A tryptophan on one of the target's helices lay in a largely hydrophobic site, which also took in an arginine-bearing loop and a cluster of acidic side chains. The target was the transcription regulator PadR N-terminal domain-containing protein from Cuniculiplasma, and the binder was a helical minibinder of 84 residues. All structures and effects on binding were computed, not measured.

Target sequence: MKGGMLNYWIMRNISEGPLKGADIIKEMSRKSNGRWRPSPGSVYPALSHMEEKGFVKRDNDGRYSITEEGRNEMKKYDDMVKNLIGTENVNDILEETTANLTYIIETFDYSRFDPSKINDMKTKIMVVLEKIKESED

Starting binder sequence: METIDELFDKALNKYIPKFDEDLDKEDLKEAIKLFEKIVEKLKKPRAKRIAKRILNYLKEKLEKGEYPPAGAFGIATIEVIFND

A model of the two together, with the target as the first chain:
Amino acid sequence: MKGGMLNYWIMRNISEGPLKGADIIKEMSRKSNGRWRPSPGSVYPALSHMEEKGFVKRDNDGRYSITEEGRNEMKKYDDMVKNLIGTENVNDILEETTANLTYIIETFDYSRFDPSKINDMKTKIMVVLEKIKESED
Amino acid sequence: METIDELFDKALNKYIPKFDEDLDKEDLKEAIKLFEKIVEKLKKPRAKRIAKRILNYLKEKLEKGEYPPAGAFGIATIEVIFND
């Protein structure tokens, strides 16, 4: 993908809905807490180039949206990234949480655990149990 | 020692120029060391979980002698940043 990482992340940001170029820059800067701040001098030429390639389109309001060709180009990297970071879903979170709880049960030694962290965990477990009960009713 | 921002800068500057290339063995070793430090310093649970997955992936590839694309690693690093 020519333009590399910048092009991918521009397309990623507009894939959920059309954005103006200024809003794309704002979103990338805000999401990274300023750690990655692409300049207008890099973002607008990238948008223009991707429009020429048919990966994005600009509407009458000046918003950029991703095309089906853009989604296909982005998808080539999504599968590789998925293998690296996984996809977050509720069942993955439940399995990880359950595995951690099993470890705590099997190794439980109150004198070794930080009391404040045990209390925080207890509070959160009680809230989760309440939410589960509400859903079962 | 190094801040989380300096660690992210190292990761991005090393791998952005290689976007269309595969990581070699020395890249994998360096990335593993870098992500061990990143995981240690991250506080937000989702960012930490994603970073741990990246670290385990790199260790697996090094063990198997496989050389993954640098671009996917670079994209994944930005994903960690967006979740921290």
């Amino acid at each position: 993908m020519k333009g590399g990482m910048l092009n991918y992340w521009i397309m990623r940001n507009i894939s959920e809905g059309p954005l103006k170029g200024a809003d794309i820059i704002k979103e990338m800067s805000r999401k990274s807490n300023g750690r990655w701040r692409p300049s207008p001098g890099s973002v607008y030429p990238a948008l223009s180039h991707m429009e020429e390639k048919g990966f994005v389109k600009r509407d009458n309001d000046g918003r950029y949206s991703i095309t089906e060709e853009g989604r296909n180009e982005m998808k080539k990297y999504d599968d590789m990234v998925k293998n690296l970071i996984g996809t977050e879903n509720v069942n993955d979170i439940l399995e990880e949480t359950t595995a951690n709880l099993t470890y705590i049960i099997e190794t439980f030694d109150y004198s070794r655990f930080d009391p404040s962290k045990i209390n925080d965990m207890k509070t959160k477990i009680m809230v989760v149990l309440e939410k589960i009960k509400e859903s079962e009713d | 020692m190094e801040t989380i921002d300096e660690l992210f800068d190292k990761a991005l500057n090393k791998y952005i120029p290689k976007f269309d290339e595969d990581l070699d063995k020395e890249d994998l070793k360096e990335a593993i060391k870098l992500f061990e430090k990143i995981v240690e310093k991250l506080k937000k649970p989702r960012a930490k979980r994603i970073a741990k997955r990246i670290l385990n992936y790199l260790k697996e590839k090094l063990e198997k002698g496989e050389y993954p694309p640098a671009g996917a690693f670079g994209i994944a690093t930005i994903e960690v940043i967006f979740n921290d």

In the starting model, the binder's fourth helix covered that tryptophan, Trp9, while its third helix ran past target Leu84 and Ile85 to the acidic cluster. Binder Asp5 and Asp84 formed salt bridges with target Arg35. Each round was compared with the baseline, the best design up to that point.

Round 1 introduced Glu79Leu in the fourth helix, and the predicted grip on the target was tighter than before. The glutamate had lain against target Trp9 and Ile85 and formed a salt bridge with Arg12. Leucine kept only the Trp9 contact, while binder Ile54 gained one with target Leu84. Removing a charge from hydrophobic surroundings probably outweighed the lost salt bridge. The substitution was carried forward.

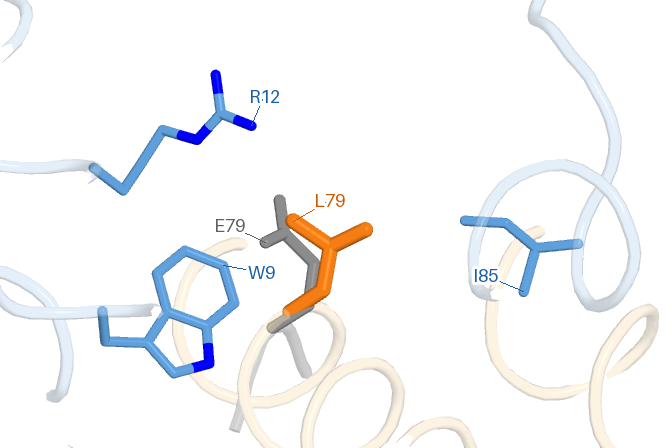
Glu79Leu is shown with the old side chain in gray, the new one in orange, and target Trp9, Arg12 and Ile85 in blue. Here and below, any dashes link polar atoms that lie close in one sampled model; some don't hold up in repeat predictions, and the text doesn't count them.

Round 2 tested Pro45Val in the third helix, and the computed verdict was neutral for binding. Proline had rested against target Glu96 and Ala99, whereas valine met Glu95 and Ala99. One small nonpolar contact appeared to replace another, and the baseline kept its proline.

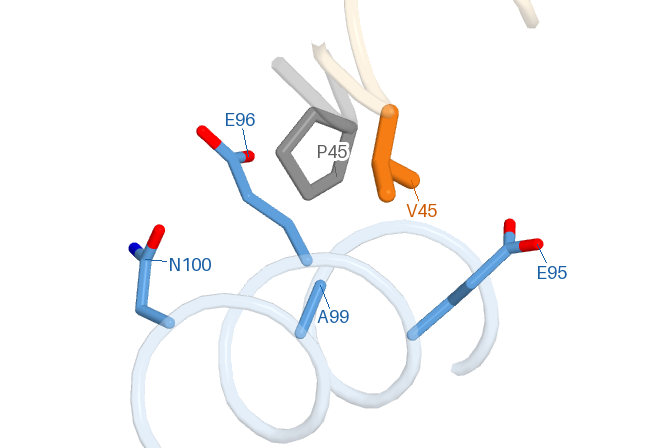
Pro45Val is shown beside target Glu95, Glu96, Ala99 and Asn100.

Round 3 combined Pro45Asn and Arg53Ile in the third helix with Ile81Arg in the fourth, and predicted binding was sharply down. In the baseline, binder Arg53 had hydrogen-bonded to the backbone of target Ile85 and Thr87 and paired with Asp92. Binder Pro45 had touched target Glu96 and Ala99, and binder Ile81 had touched target Ser32 and Arg35. The variant could not be placed reliably, so its contacts were unknown. Losing the Arg53 network or bringing a positive charge near Arg35 could each have hurt, but neither was isolated. The baseline stood.

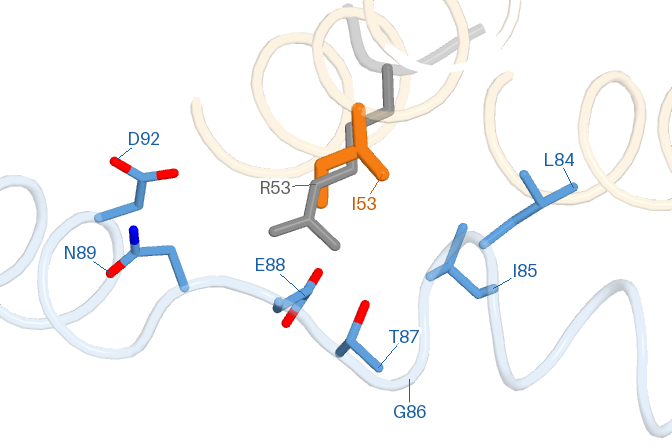
Arg53Ile is shown with the target segment from Leu84 to Asn89 and with Asp92.

In round 4, Pro69His, in the loop before the fourth helix, tightened the modelled grip. Proline had touched only target Met80, while histidine reached Tyr77 as well. Elsewhere, binder Asp20 gained a hydrogen bond to that tyrosine, and binder Phe19 met target Met1. The flat imidazole ring plausibly suited the neighboring aromatic and sulfur-containing side chains. His69 joined the baseline.

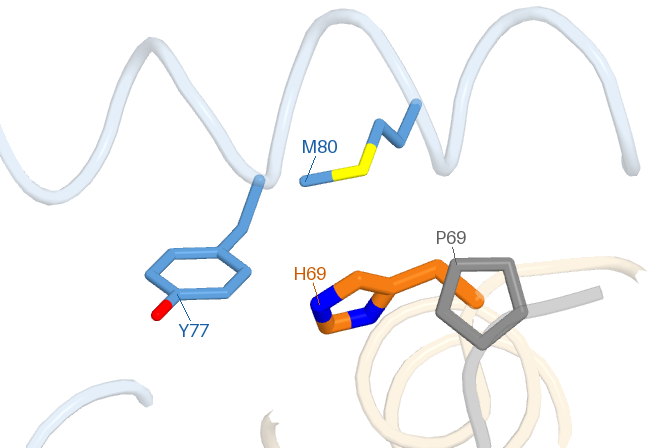
Pro69His is shown next to target Tyr77 and Met80.

Round 5 brought together Phe8Leu, Arg49Asp and Leu79Phe, in the first, third and fourth helices, and the set was predicted to destabilize binding. Binder Arg49 had formed salt bridges with target Glu88, Asp92 and Glu96, whereas aspartate merely grazed Asn89. Binder Leu8 retained little of the phenylalanine's contact with target Arg35, although binder Phe79 extended beyond target Trp9 to Arg12, Val81 and Ile85. Charge reversal beside the acidic cluster was a likely cost, but it could not be separated from the other changes. None was kept.

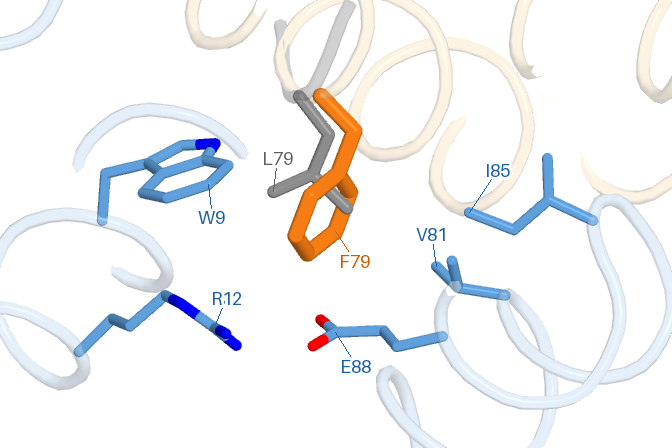
Leu79Phe is shown among target Trp9, Arg12, Val81, Ile85 and Glu88.

For Ala76Ile in round 6, computed binding was down by a wide margin. The alanine, in the fourth helix, had only brushed target Val81 and Ile85, and the variant yielded no trustworthy bound arrangement. Light contact did not necessarily mean spare room, since a bulky, branched side chain may have kept the helix from seating. Alanine stayed.

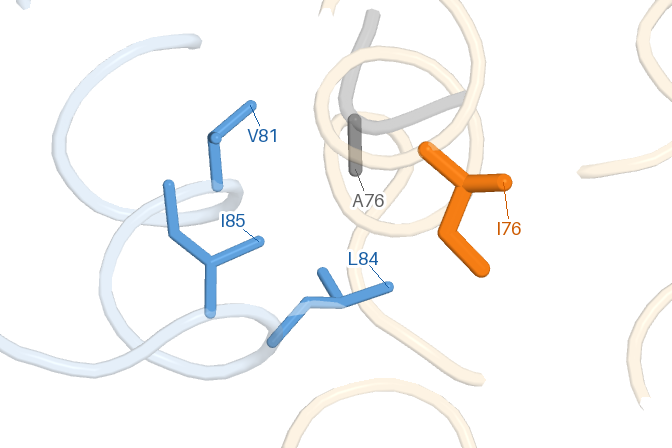
Ala76Ile is overlaid on the baseline's pose, near target Val81, Leu84 and Ile85.

In round 7, the His69Lys variant's predicted grip was far looser than before. Histidine had lain against target Tyr77 and Met80, but lysine found no lasting partner, and the hydrogen bond from binder Asp20 to Tyr77 disappeared. This loop position seemed to suit a compact ring, as in histidine or proline, more than a flexible charged chain. Histidine was retained.

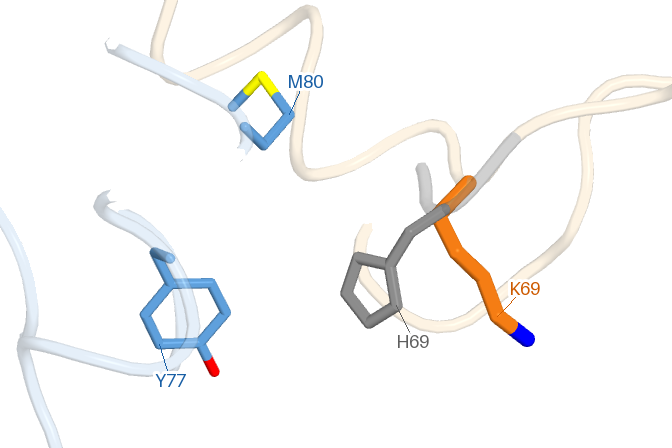
His69Lys is shown with target Tyr77 and Met80.

Round 8 placed Asp84Trp at the binder's C-terminus, with a neutral predicted effect on binding. The salt bridge to target Arg35 gave way to packing against the same arginine and a backbone hydrogen bond to target Asn33. An indole can lie favorably along an arginine, so the new interactions may have roughly repaid the loss. The baseline was unchanged.

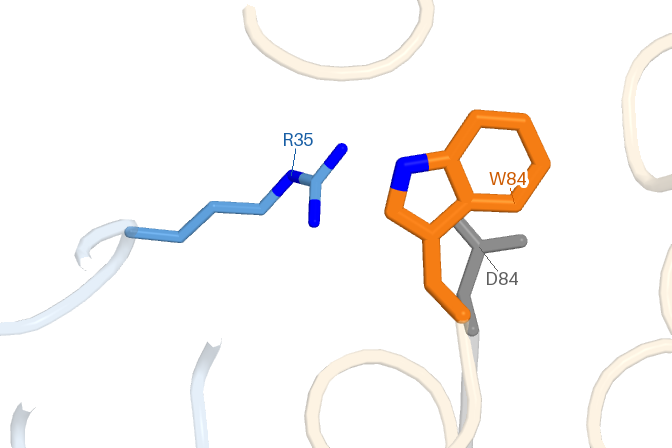
Asp84Trp is shown beside target Arg35.

The call for Phe82Leu in round 9 was that predicted binding was down. Near the end of the fourth helix, both side chains touched target Trp9, Lys31 and Ser32, so the contacts alone did not explain the drop. Leucine may have covered the tryptophan less effectively than an aromatic ring. It was not adopted.

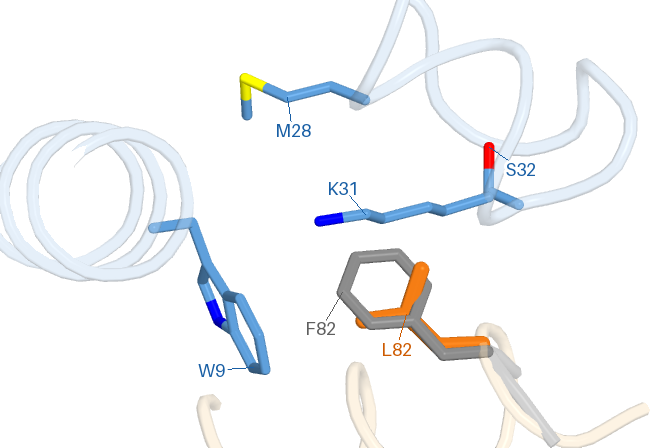
Phe82Leu is shown among target Trp9, Met28, Lys31 and Ser32.

Round 10 tested Phe82Tyr at the same position, and the computed grip was tighter. The target partners were again Trp9, Lys31 and Ser32. Elsewhere, binder Leu12 met target Trp36 and binder Arg49 settled against target Glu88, while binder Phe19 lost contacts near the target's N-terminus. Tyrosine preserved the ring and added a hydroxyl that might suit this partly polar spot, though no new hydrogen bond was identified. Tyr82 was carried forward.

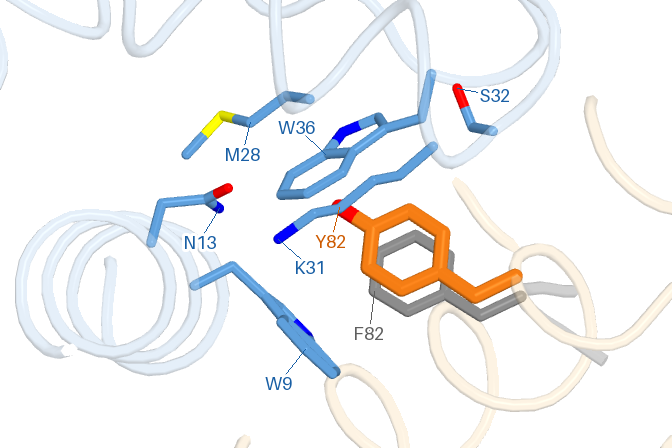
Phe82Tyr is shown among target Trp9, Asn13, Met28, Lys31, Ser32 and Trp36.

In round 11, Asp84Leu was computed to be destabilizing for binding. The new leucine lay against target Arg35 but could not form the aspartate's salt bridge. Binder Phe19 regained contacts, while binder Phe8, Leu12 and Ile75 lost theirs with target Arg35, Trp36 and Met5, respectively. Unlike tryptophan, leucine apparently offered too little in exchange for the charge pair in this background. Aspartate remained.

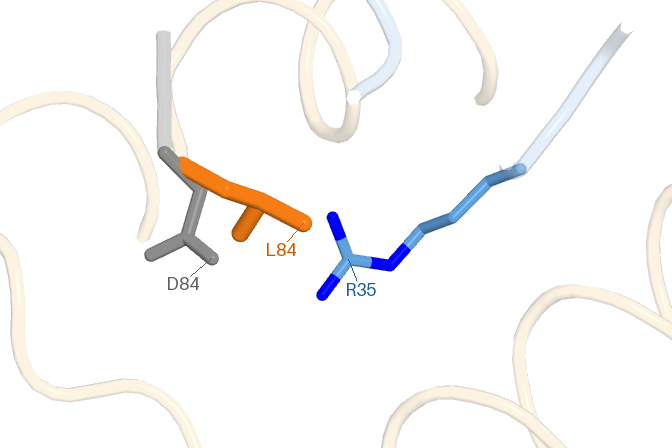
Asp84Leu is shown next to target Arg35.

With Phe73Val in round 12, predicted binding was flat. This fourth-helix phenylalanine had scarcely reached target Leu84, and valine made fuller contact with it. Binder Phe19 gained contacts as binder Leu12 and Ile75 lost some, and the shifts may have cancelled. The baseline was left as it was.

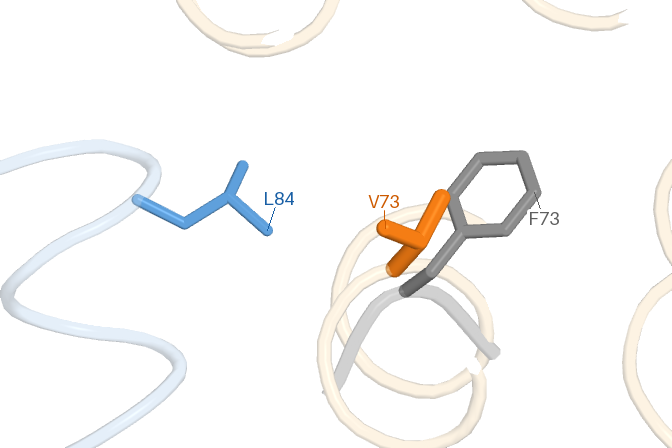
Phe73Val is shown beside target Leu84.

Round 13 introduced Lys25Glu in the second helix, and the modelled grip was looser. Neither side chain made sustained contact with the target. Binder Ile16 and Phe19 gained contact with target Met5, while binder Leu12 and Arg49 lost packing against target Trp36 and Glu88, respectively. These shifts gave no clear explanation, although the charge reversal could have acted through the binder's fold or overall electrostatics. Lysine was kept.

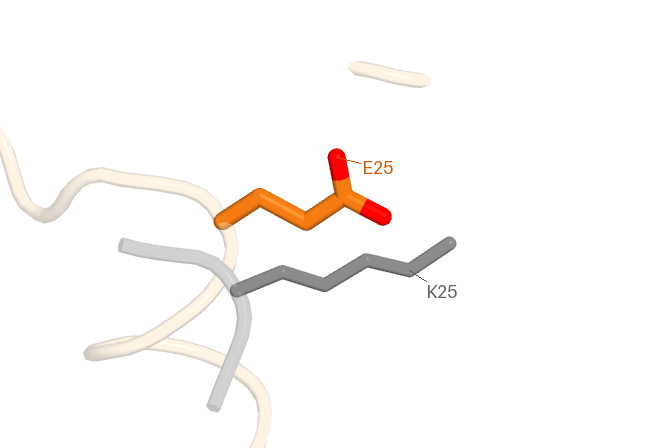
Lys25Glu is shown with no target residue close enough to be drawn.

Round 14 tested Ile4Leu in the first helix, and the predicted verdict was destabilizing for binding. A marginal contact with target Arg35 vanished, as did the packing of binder Arg49 against target Glu88 and of binder Ile75 against target Met5. Binder Ile16 and Phe19 gained contact with that methionine. So faint a direct contact hardly explained the result, and altered helix packing may have contributed. The baseline stood.

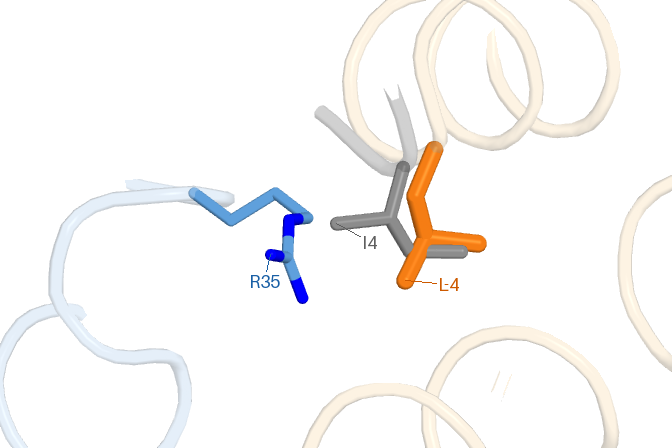
Ile4Leu is shown with target Arg35.

Round 15 combined Leu28Ile in the second helix with Phe73Val and Ile78Met in the fourth, and computed binding was up. Binder residue 28 had no stable target contact before or after, and Val73 again rested against target Leu84. Binder Met78 kept the isoleucine's contacts with target Trp9 and Trp36 but released Met5, which binder Ile16 and Phe19 now touched. Binder Phe8, Leu12 and Arg49 lost some packing. Flexible methionine may have fitted the tryptophans well, but although Phe73Val alone had been neutral, the gain could not be assigned to any single substitution. All three entered the baseline.

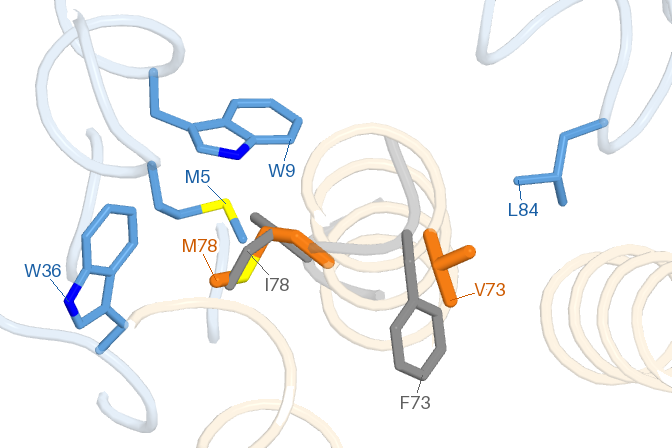
Ile78Met and Phe73Val are shown with target Met5, Trp9, Trp36 and Leu84.

In round 16, a variant carrying Leu34Ile, Tyr82Phe and Asp84Leu had a predicted grip no tighter or looser than before. Binder residue 34, in the second helix, stayed out of the interface, and the ring at 82 kept its contacts with target Trp9, Lys31 and Ser32. The terminal leucine touched target Arg35 without a salt bridge. Earlier rounds had suggested a cost for both Tyr82Phe and Asp84Leu, and the contacts did not explain its absence. Leu34Ile or the altered background may have compensated. The baseline was retained.

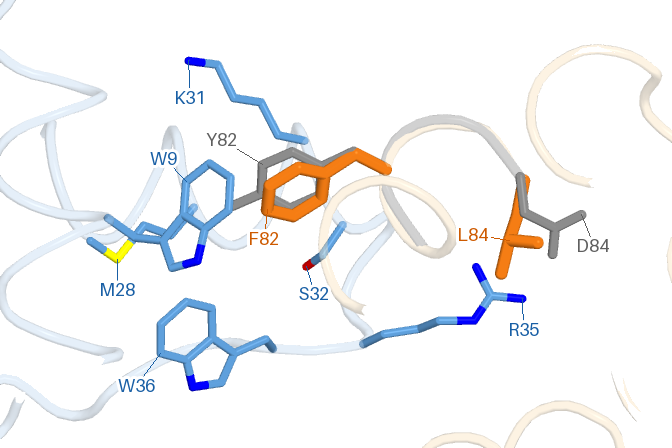
Tyr82Phe and Asp84Leu are shown with target Trp9, Met28, Lys31, Ser32, Arg35 and Trp36.

Round 17 placed Ala72Arg in the fourth helix, and it was predicted to be strongly destabilizing for binding. Alanine had sat against target Met80. Arginine hydrogen-bonded to that residue's backbone and also reached target Val81 and Leu84, but binder His69, Val73 and Ile75 lost contact with target Tyr77, Leu84 and Trp9, respectively. Despite its added contacts, the long charged side chain probably displaced its neighbors from a hydrophobic surface. It was not kept.

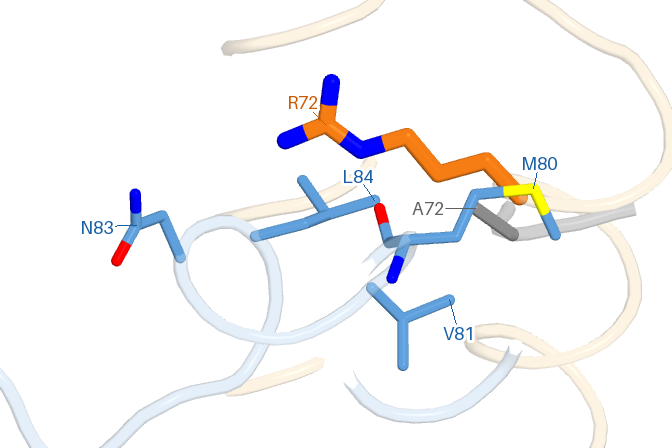
Ala72Arg is shown among target Met80, Val81, Asn83 and Leu84.

The best design overall came from round 15 and carried Leu28Ile, Pro69His, Phe73Val, Ile78Met, Glu79Leu and Phe82Tyr. Its predicted binding was far better than that of the starting design, and its interface was modelled with confidence.

Final binder sequence: METIDELFDKALNKYIPKFDEDLDKEDIKEAIKLFEKIVEKLKKPRAKRIAKRILNYLKEKLEKGEYPHAGAVGIATMLVIYND

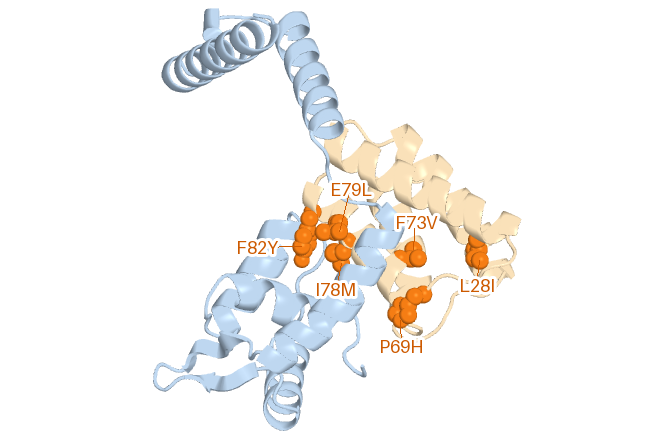
The whole final complex is shown with the target in pale blue, the binder in pale orange, and side chains that differ from the start as orange spheres.

Taken together, the predictions favored a mostly nonpolar fourth helix over target Trp9 and its neighbors. On the binder, this meant Ile75 and Ile81, leucine rather than glutamate at 79, and an aromatic ring at 82, with tyrosine ahead in the direct comparison. Met78 was supported only as part of a combination. Around this core, binder His69 and Asp20 engaged target Tyr77, and binder Ile16 and Phe19 covered target Met5. The models also favored complementary charges, with binder Arg46, Arg49 and Arg53 facing target Glu88, Asp92 and Glu96, and binder Asp5 and Asp84 facing target Arg35, although tryptophan was tolerated at 84.

The predictions argued most clearly against bulky replacements for binder Ala72 and Ala76, and against lysine at 69 or leucine at 82. Combinations that removed Arg49 or Arg53 also fared poorly. So did Lys25Glu and Ile4Leu, which indicated that binder positions with little or no target contact could not be assumed free to vary.